# Side-chain swaps in a minibinder against a flavodoxin domain

The starting design is a helical, 93-residue minibinder that lays its first helix across a flavodoxin domain-containing protein from Eubacteriales.

Target sequence: MIGIYFSGTGNTEYCIKKFVSVYAPGSPIISIEDNSILEAINQHQEIIFAYPIYYSNLPKIVRDFIVKNHTVWYGKRIFLLRLWDYLVGMELDLVPD

Starting design: NFLKMYALAEIVQLDEALKSGSAKLDDKFEDELEEIYDKMVKDLGVSDDDADDLEDLYDDVKDEFKKGNRKGKRRKAIKFLNRAMEIIRKSLQ

Folding the sequences together gives this model.
Amino acid sequence: MIGIYFSGTGNTEYCIKKFVSVYAPGSPIISIEDNSILEAINQHQEIIFAYPIYYSNLPKIVRDFIVKNHTVWYGKRIFLLRLWDYLVGMELDLVPD
Amino acid sequence: NFLKMYALAEIVQLDEALKSGSAKLDDKFEDELEEIYDKMVKDLGVSDDDADDLEDLYDDVKDEFKKGNRKGKRRKAIKFLNRAMEIIRKSLQ
Repeated sequence: MIGIYFSGTGNTEYCIKKFVSVYAPGSPIISIEDNSILEAINQHQEIIFAYPIYYSNLPKIVRDFIVKNHTVWYGKRIFLLRLWDYLVGMELDLVPD
Repeated sequence: NFLKMYALAEIVQLDEALKSGSAKLDDKFEDELEEIYDKMVKDLGVSDDDADDLEDLYDDVKDEFKKGNRKGKRRKAIKFLNRAMEIIRKSLQ
């Protein structure tokens, strides 16, 4: 498993680090802004992807990353951890291919 | 493992809110802690000893939310969430 994230204020980074430390200790955690992000994603079949939701909107950097790299997600088990920016709310979703 | 992941995601969210100081320690927050307690005991099928531990800690949370100040509520909520995370971690090994 690999944890990947975008975090504007550090709250999302805290959440994915804690989650992975409990659920899959020792798994790598890497920012989507890291230059090696695509290589890292390609080496794992299970992905946990954490990012914030601002006023019911997906951050532009997250949306652009997903769309630009649309083929990297194929054939993987993807779990989304979405943090609501004004209320406690994380959703875990299994994303179908 | 999906039920464990789902419970863990909610636990971690509340833990972050407590640690950052952004949590509003009101009846809604207490209801979310009760939901975690219910998921742990009813859905995840924890051992009787683990269920007793969670009940004791959740009772402390309820008592604190009736009468305590913000610092006391936060401390009891964190203690409950830490135990829940440990129970989940143990169950995955």

Binder M5, L8 and V12 cover a hydrophobic patch around target F19, while D15, E16 and K19 gather at target Y14. From helix 4, binder M85 and L92 reach target V22 and Y23, respectively.

Every structure and outcome here is a prediction, with no measurement behind it. Each variant makes swaps in the best binder so far, called the reference, and is compared with it.

## 1. F2H, E16Y, R70K

Problem: In helix 1, binder F2 touches target L92, and E16 meets target N11, Y14 and C15. Binder R70, in helix 4, has no stable contact. Are these swaps predicted to mature affinity?

Solution: Yes, predicted affinity improves, and this becomes the reference. Binder Y16 keeps the same partners, while H2 and K70 have none. Binder M5 loses target L92, and Q13 loses packing with target G89 and a hydrogen bond to target M90's backbone. The tyrosine ring may cover its patch better than glutamate, though its effect is not isolated.

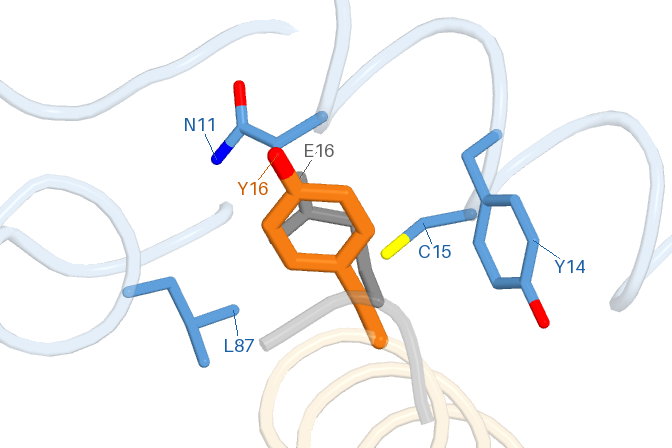
E16Y beside target N11, Y14 and C15, with the old side chain gray, the new one orange and target residues blue. Here and below, any dashes link polar atoms that lie close in one sampled model; some don't hold up in repeat predictions, and the text doesn't count them.

## 2. M5V, K19W

Problem: Binder M5 nestles against target F19, Y23 and F79, and K19 lies near the like-charged target K18. Does this variant retain less predicted affinity?

Solution: Yes, far less. Binder V5 keeps those partners and W19 meets target Y14. Binder D15 gains a salt bridge to target K18 and Y16 a hydrogen bond to target N11, but Q13 loses target L83. Valine may underfill the aromatic patch, or tryptophan may fit awkwardly.

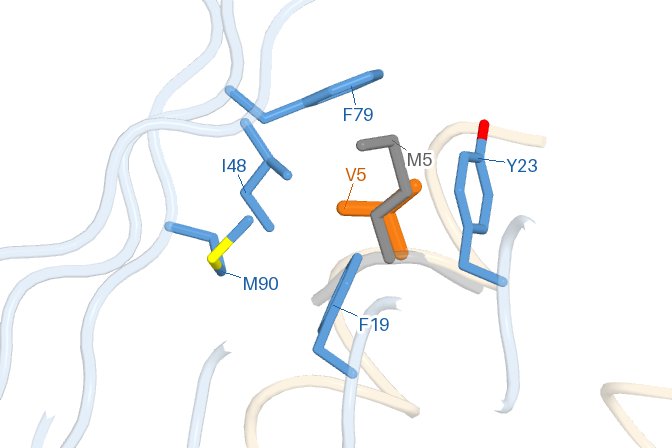
M5V with target F19, Y23 and F79.

## 3. L8F, L14H

Problem: In helix 1, binder L8 rests on target F19, V22 and Y23, and L14 grazes target Y86. Is modelled binding worse or better?

Solution: Far worse. No reliable bound arrangement emerges, so there are no contacts to read. Phenylalanine might crowd a site that accommodates leucine.

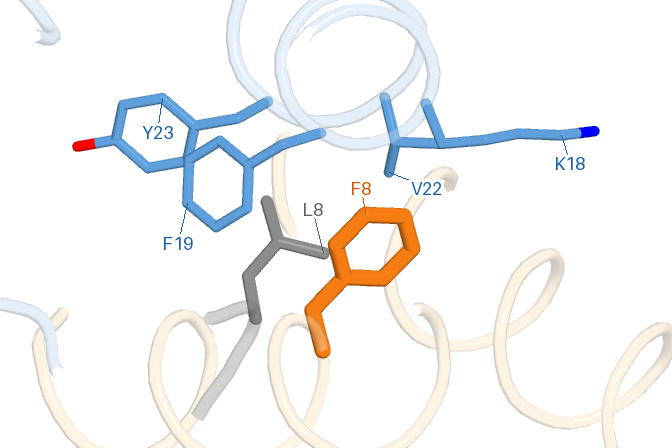
L8F with target F19, V22 and Y23.

## 4. N1L, Y16T

Problem: Binder N1, at the chain's tip, brushes target Y23, and Y16 covers target N11, Y14 and C15. Is this pair bad news for predicted binding?

Solution: Yes, it suffers. Binder L1 has no lasting contact, and T16 keeps the tyrosine's partners. Binder K19 gains a hydrogen bond to target Y14, but M5 loses target F19. Threonine's smaller surface may be part of the cost.

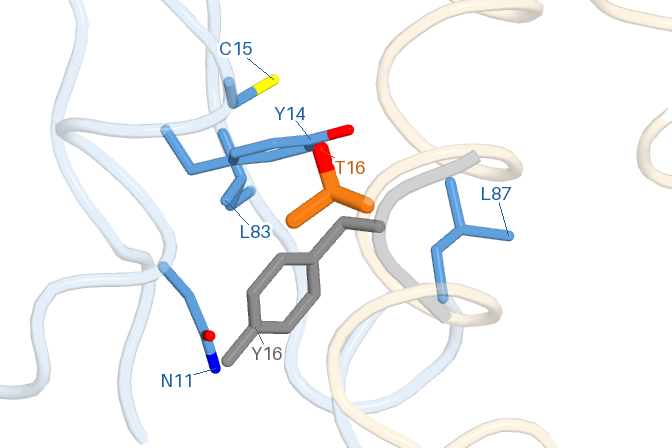
Y16T with target N11, Y14 and C15.

## 5. N1K, S22E, M85F

Problem: Binder loop residues N1 and S22 skim target Y23 and L87, respectively, while M85 leans on target K18 and V22. Can these swaps be expected to benefit engagement?

Solution: No, they are predicted to be detrimental. Binder K1 hydrogen-bonds to target Y23, E22 has no steady partner, and F85 keeps methionine's neighbors. These contacts do not explain the decline.

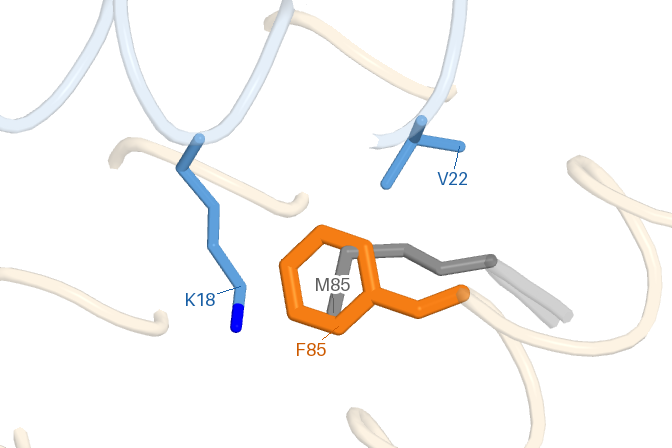
M85F with target K18 and V22.

## 6. Y6R, S22K

Problem: Binder Y6, in helix 1, lies against target F79, and S22 just reaches target L87. Should this count as a predicted gain-of-binding variant?

Solution: No, the effect is about neutral, and the reference stands. Binder R6 only grazes target F79, and K22 holds no contact. Binder H2 now meets target F79, perhaps making up for the lost ring.

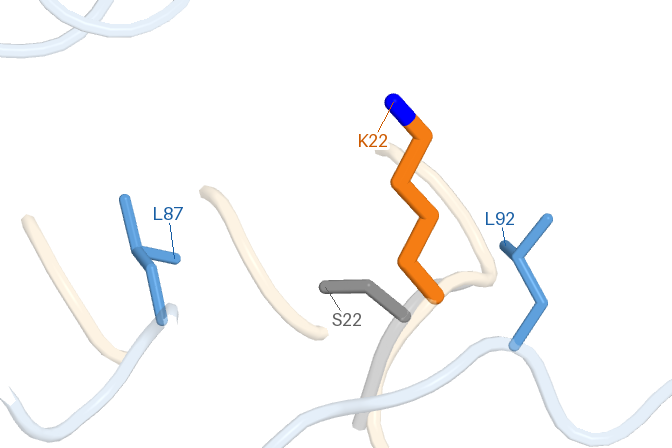
S22K with target L87 and L92.

## 7. Y6N, L92F

Problem: Binder Y6 touches target F79, and binder L92, late in helix 4, touches target Y23. Would these swaps mature computed affinity?

Solution: Yes, it rises, and both swaps join the reference. Binder N6 only brushes target F79, F92 sits against target Y23, and L8 loses that same tyrosine. Pairing two aromatic rings may help, but neither swap can be credited alone.

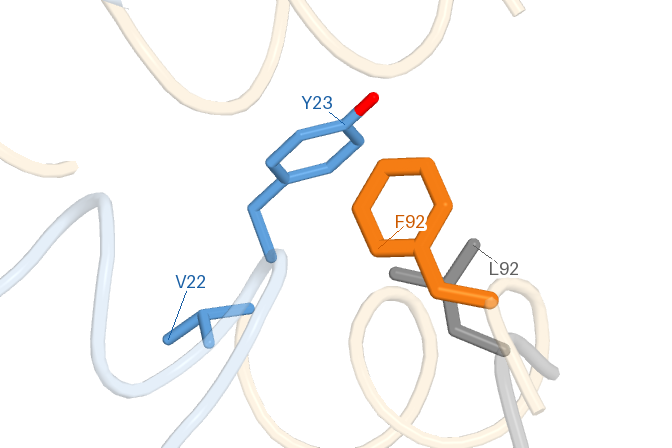
L92F with target V22 and Y23.

## 8. K24L, E32Y, F92N

Problem: Binder K24, in a loop, has no regular partner. Binder E32, in helix 2, meets target Y86, and F92 meets target Y23. Does this variant keep less predicted affinity?

Solution: No, it keeps about the same, in a shifted pose. Binder L24 skims target M90 and E91. Binder Y32 and N92 touch target L87 and Y23, respectively, and hydrogen-bond to their backbones, possibly offsetting the loss of phenylalanine.

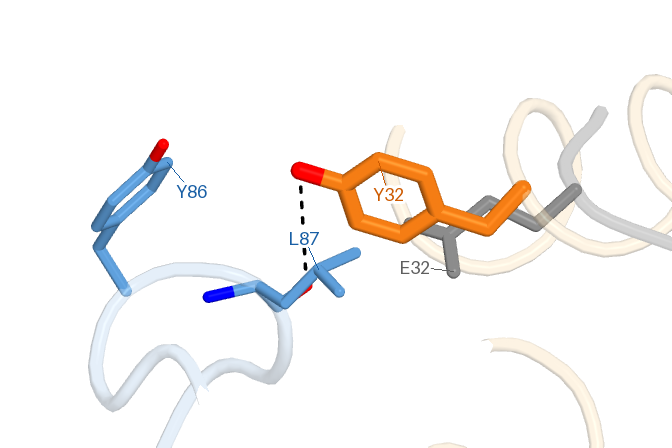
E32Y with target Y86 and L87.

## 9. L8V, R89E

Problem: Binder L8 contacts target F19 and V22, and R89, in helix 4, also reaches target V22. Does predicted binding get worse or better?

Solution: Much worse, with no trustworthy placement of the binder. Valine is shorter than leucine and less suited to a helix, which may matter, as may the charge reversal.

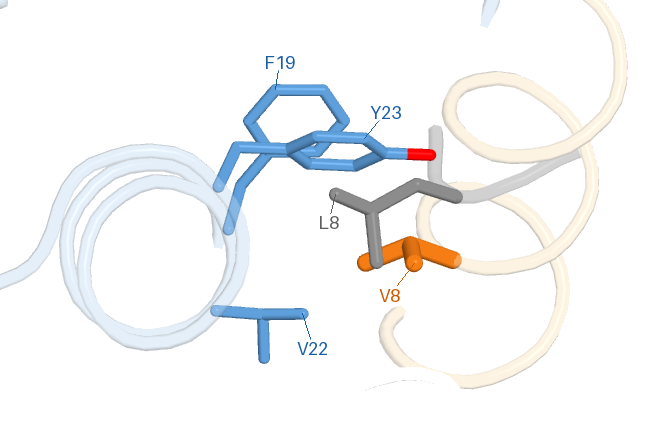
L8V with target F19, V22 and Y23.

## 10. H2V, M5W

Problem: Binder H2 makes no stable contact, while M5 sits among target F19, Y23 and F79. Are these swaps bad news for modelled binding?

Solution: Yes, it suffers badly. Binder V2 remains unengaged, and W5 adds target L92 to methionine's partners, but the pose moves and binder A9 loses target F79. The bulky ring may push the helix out of position.

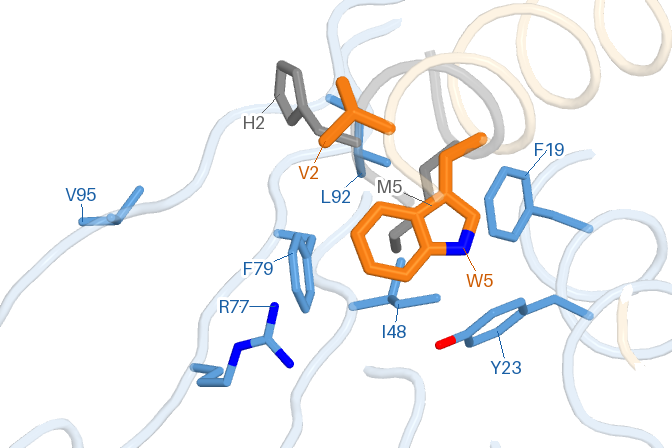
M5W and H2V with target F19, Y23, F79 and L92.

## 11. A9E, E32V, M85L

Problem: Binder A9, in helix 1, touches target F79, E32 touches target Y86, and M85 touches target K18 and V22. Can this trio be regarded as beneficial for predicted engagement?

Solution: No, it is highly detrimental. Binder E9 presses against target F79 and L81, while V32 and L85 keep only faint contact with the old partners. Placing a charge against hydrophobic side chains is a plausible cost, alongside the looser packing.

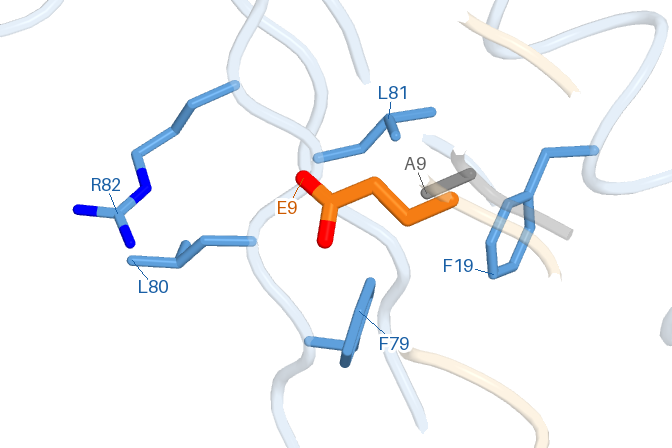
A9E with target F19, F79 and L81.

## 12. L14F, K19V

Problem: Binder L14 grazes target Y86, and K19 sits near the positive target K18. Is this variant expected to gain binding?

Solution: No, predicted binding stays about level. Binder F14 has no steady contact, V19 brushes target Y14, and D15 forms a salt bridge with target K18. The improved charge pairing may be worth little if water screens it.

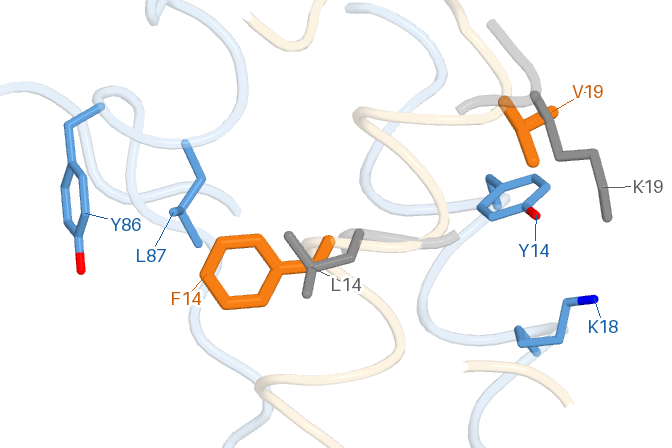
K19V and L14F with target Y14, K18 and Y86.

## 13. F29W, E32L

Problem: In helix 2, binder F29 lightly touches target Y86, and E32 rests against it. Would this be an affinity-maturing change in the predictions?

Solution: No, computed affinity stays roughly flat. The binder repositions, leaving W29 without a stable partner and L32 just reaching target L87. The contacts with target Y86 seem dispensable.

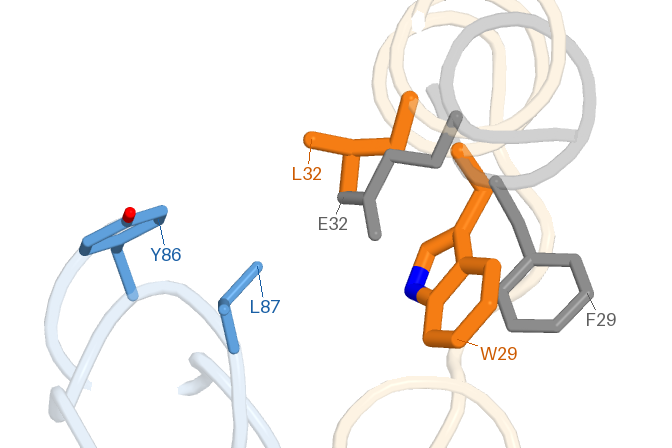
E32L and F29W with target Y86 and L87.

## 14. M5D, Y16R

Problem: Binder M5 lies against target F19, Y23 and F79, and Y16 against target N11, Y14 and C15. Does this variant retain less modelled affinity than the reference?

Solution: Yes, it retains less. In an altered pose, binder D5 forms a salt bridge with target R77 but keeps only F79 of the three target aromatics. Binder R16 keeps its neighbors and hydrogen-bonds to target N11. The polar gains apparently do not replace the lost hydrophobic coverage.

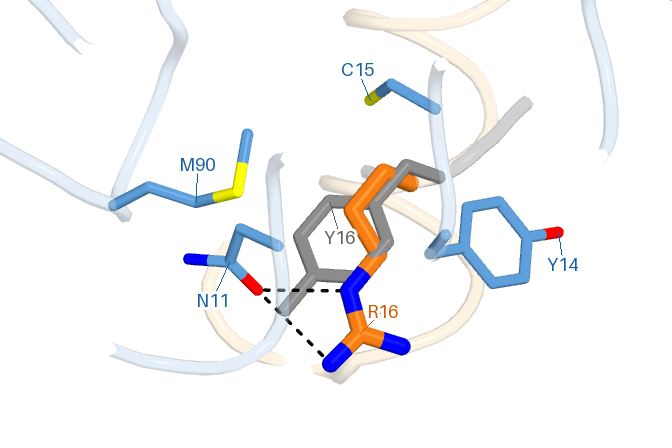
Y16R with target N11, Y14 and C15.

## 15. E10V, L14F

Problem: In helix 1, binder E10 has no lasting contact, and L14 skims target Y86. Is computed binding worse or better?

Solution: Neither; it is essentially unchanged. Both new side chains lack steady partners, the pose shifts, and binder Q13 loses its hydrogen bond to target W84's backbone. That bond may not be essential.

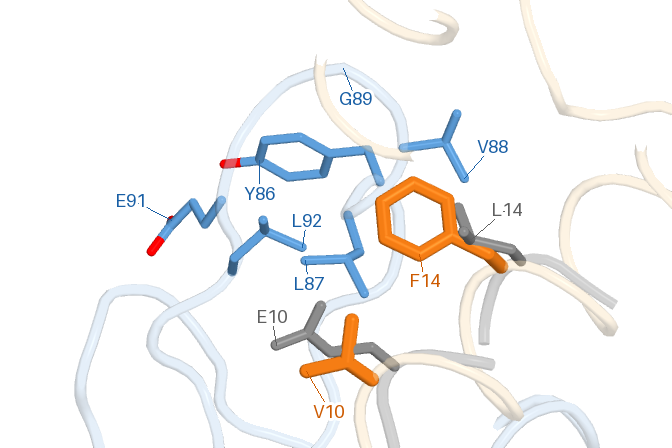
L14F and E10V with target Y86, L87 and V88.

## 16. K19V, M85V

Problem: Binder K19 neighbors the like charge of target K18, while M85 rests on target K18 and V22. Is this pair bad news for predicted binding?

Solution: No, the news is about neutral. The binder resettles, with V19 grazing target Y14 and V85 grazing target V22. Binder D15 gains packing and a salt bridge with target K18, and R89 hydrogen-bonds to target S21's backbone, perhaps compensating for methionine's lost reach.

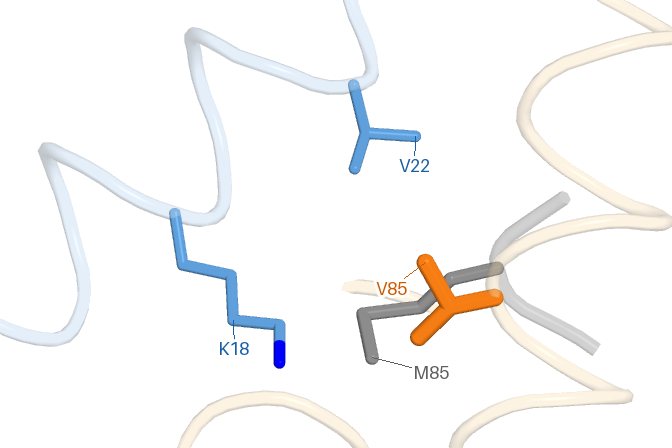
M85V with target K18 and V22.

## 17. V12F, D15P, K19M

Problem: Binder V12 tucks against target C15, K18 and F19, D15 hydrogen-bonds to target Y14, and K19 lies near target K18. Are these helix 1 swaps predicted to benefit engagement?

Solution: No, the prediction is strongly unfavorable, and no dependable pose appears. Phenylalanine may overfill valine's space, and proline, lacking a backbone amide hydrogen, may disrupt the helix.

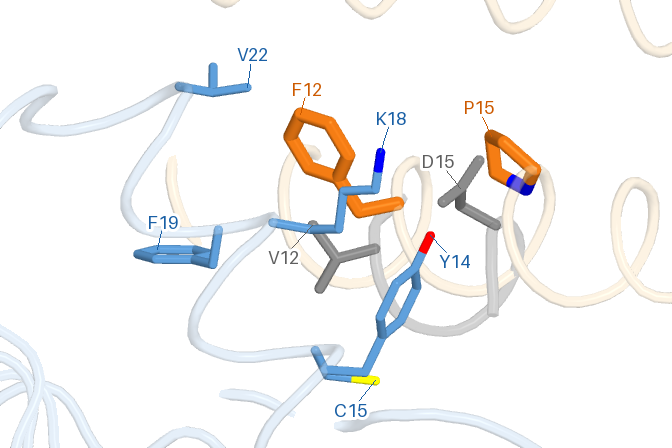
V12F and D15P with target Y14, C15, K18 and F19.

## 18. K24S, R89Y

Problem: Binder K24 has no stable partner, and R89 leans on target V22. Should this be considered a predicted gain-of-binding variant?

Solution: No, it is roughly neutral. Binder S24 stays unengaged, while Y89 touches target V22 and P25. The ring probably stands in for the nonpolar part of arginine.

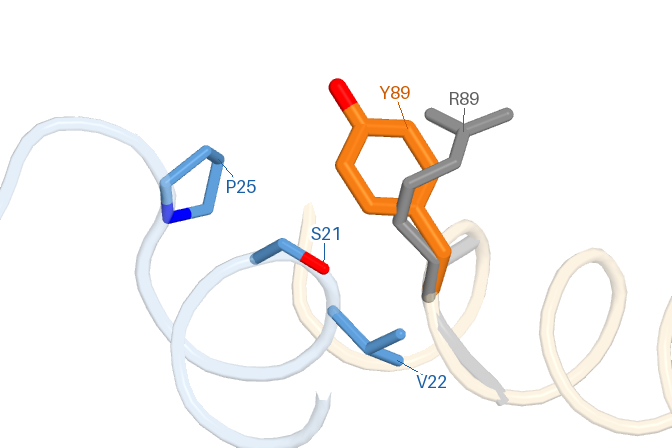
R89Y with target S21, V22 and P25.

## 19. V12Y, K28M

Problem: Binder V12 sits among target C15, K18 and F19, and K28, in helix 2, brushes target Y86. Would these swaps mature predicted affinity?

Solution: No, they erode it sharply, and the binder cannot be placed with confidence. Both variants with a ring at binder position 12 end this way, suggesting limited room, although each carries other swaps.

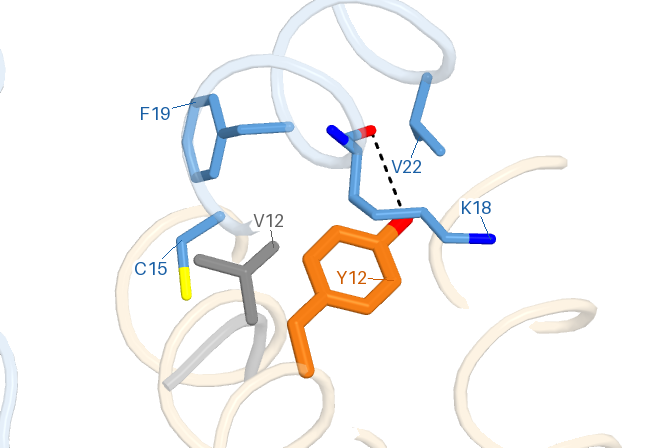
V12Y with target C15, K18 and F19.

## The final design and what the target wants

The best design is variant 7, which carries F2H, Y6N, E16Y, R70K and L92F. It is predicted to bind better than the start, and its interface is modelled with confidence.

Final design: NHLKMNALAEIVQLDYALKSGSAKLDDKFEDELEEIYDKMVKDLGVSDDDADDLEDLYDDVKDEFKKGNKKGKRRKAIKFLNRAMEIIRKSFQ

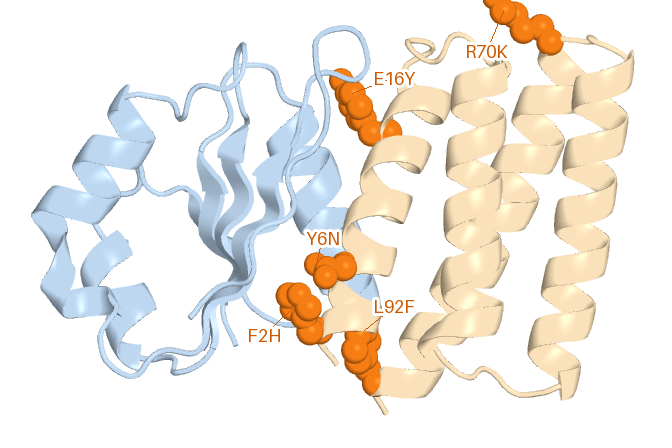
The final complex, with the target pale blue, the binder pale orange and side chains that differ from the start as orange spheres.

Because swaps always come in groups, preferences at single positions are inferences. The predictions favor an intact helix 1 with well-sized hydrophobic side chains around target F19: flexible methionine at binder position 5, leucine at 8 and compact valine at 12. They also favor small, uncharged alanine at 9 against target F79 and tyrosine at 16 over target N11, Y14 and C15.

Helix 4 supports the interface at target K18, V22 and Y23 with more latitude. Binder M85, R89 and F92 serve there, but variants with V85, Y89 or N92 fare similarly. Added salt bridges and hydrogen bonds do not reliably improve predicted binding.

The predictions argue against aromatic bulk at binder positions 5, 8 and 12, smaller side chains at 5, 8 and 16, negative charge at 5 or 9, and proline in the middle of helix 1.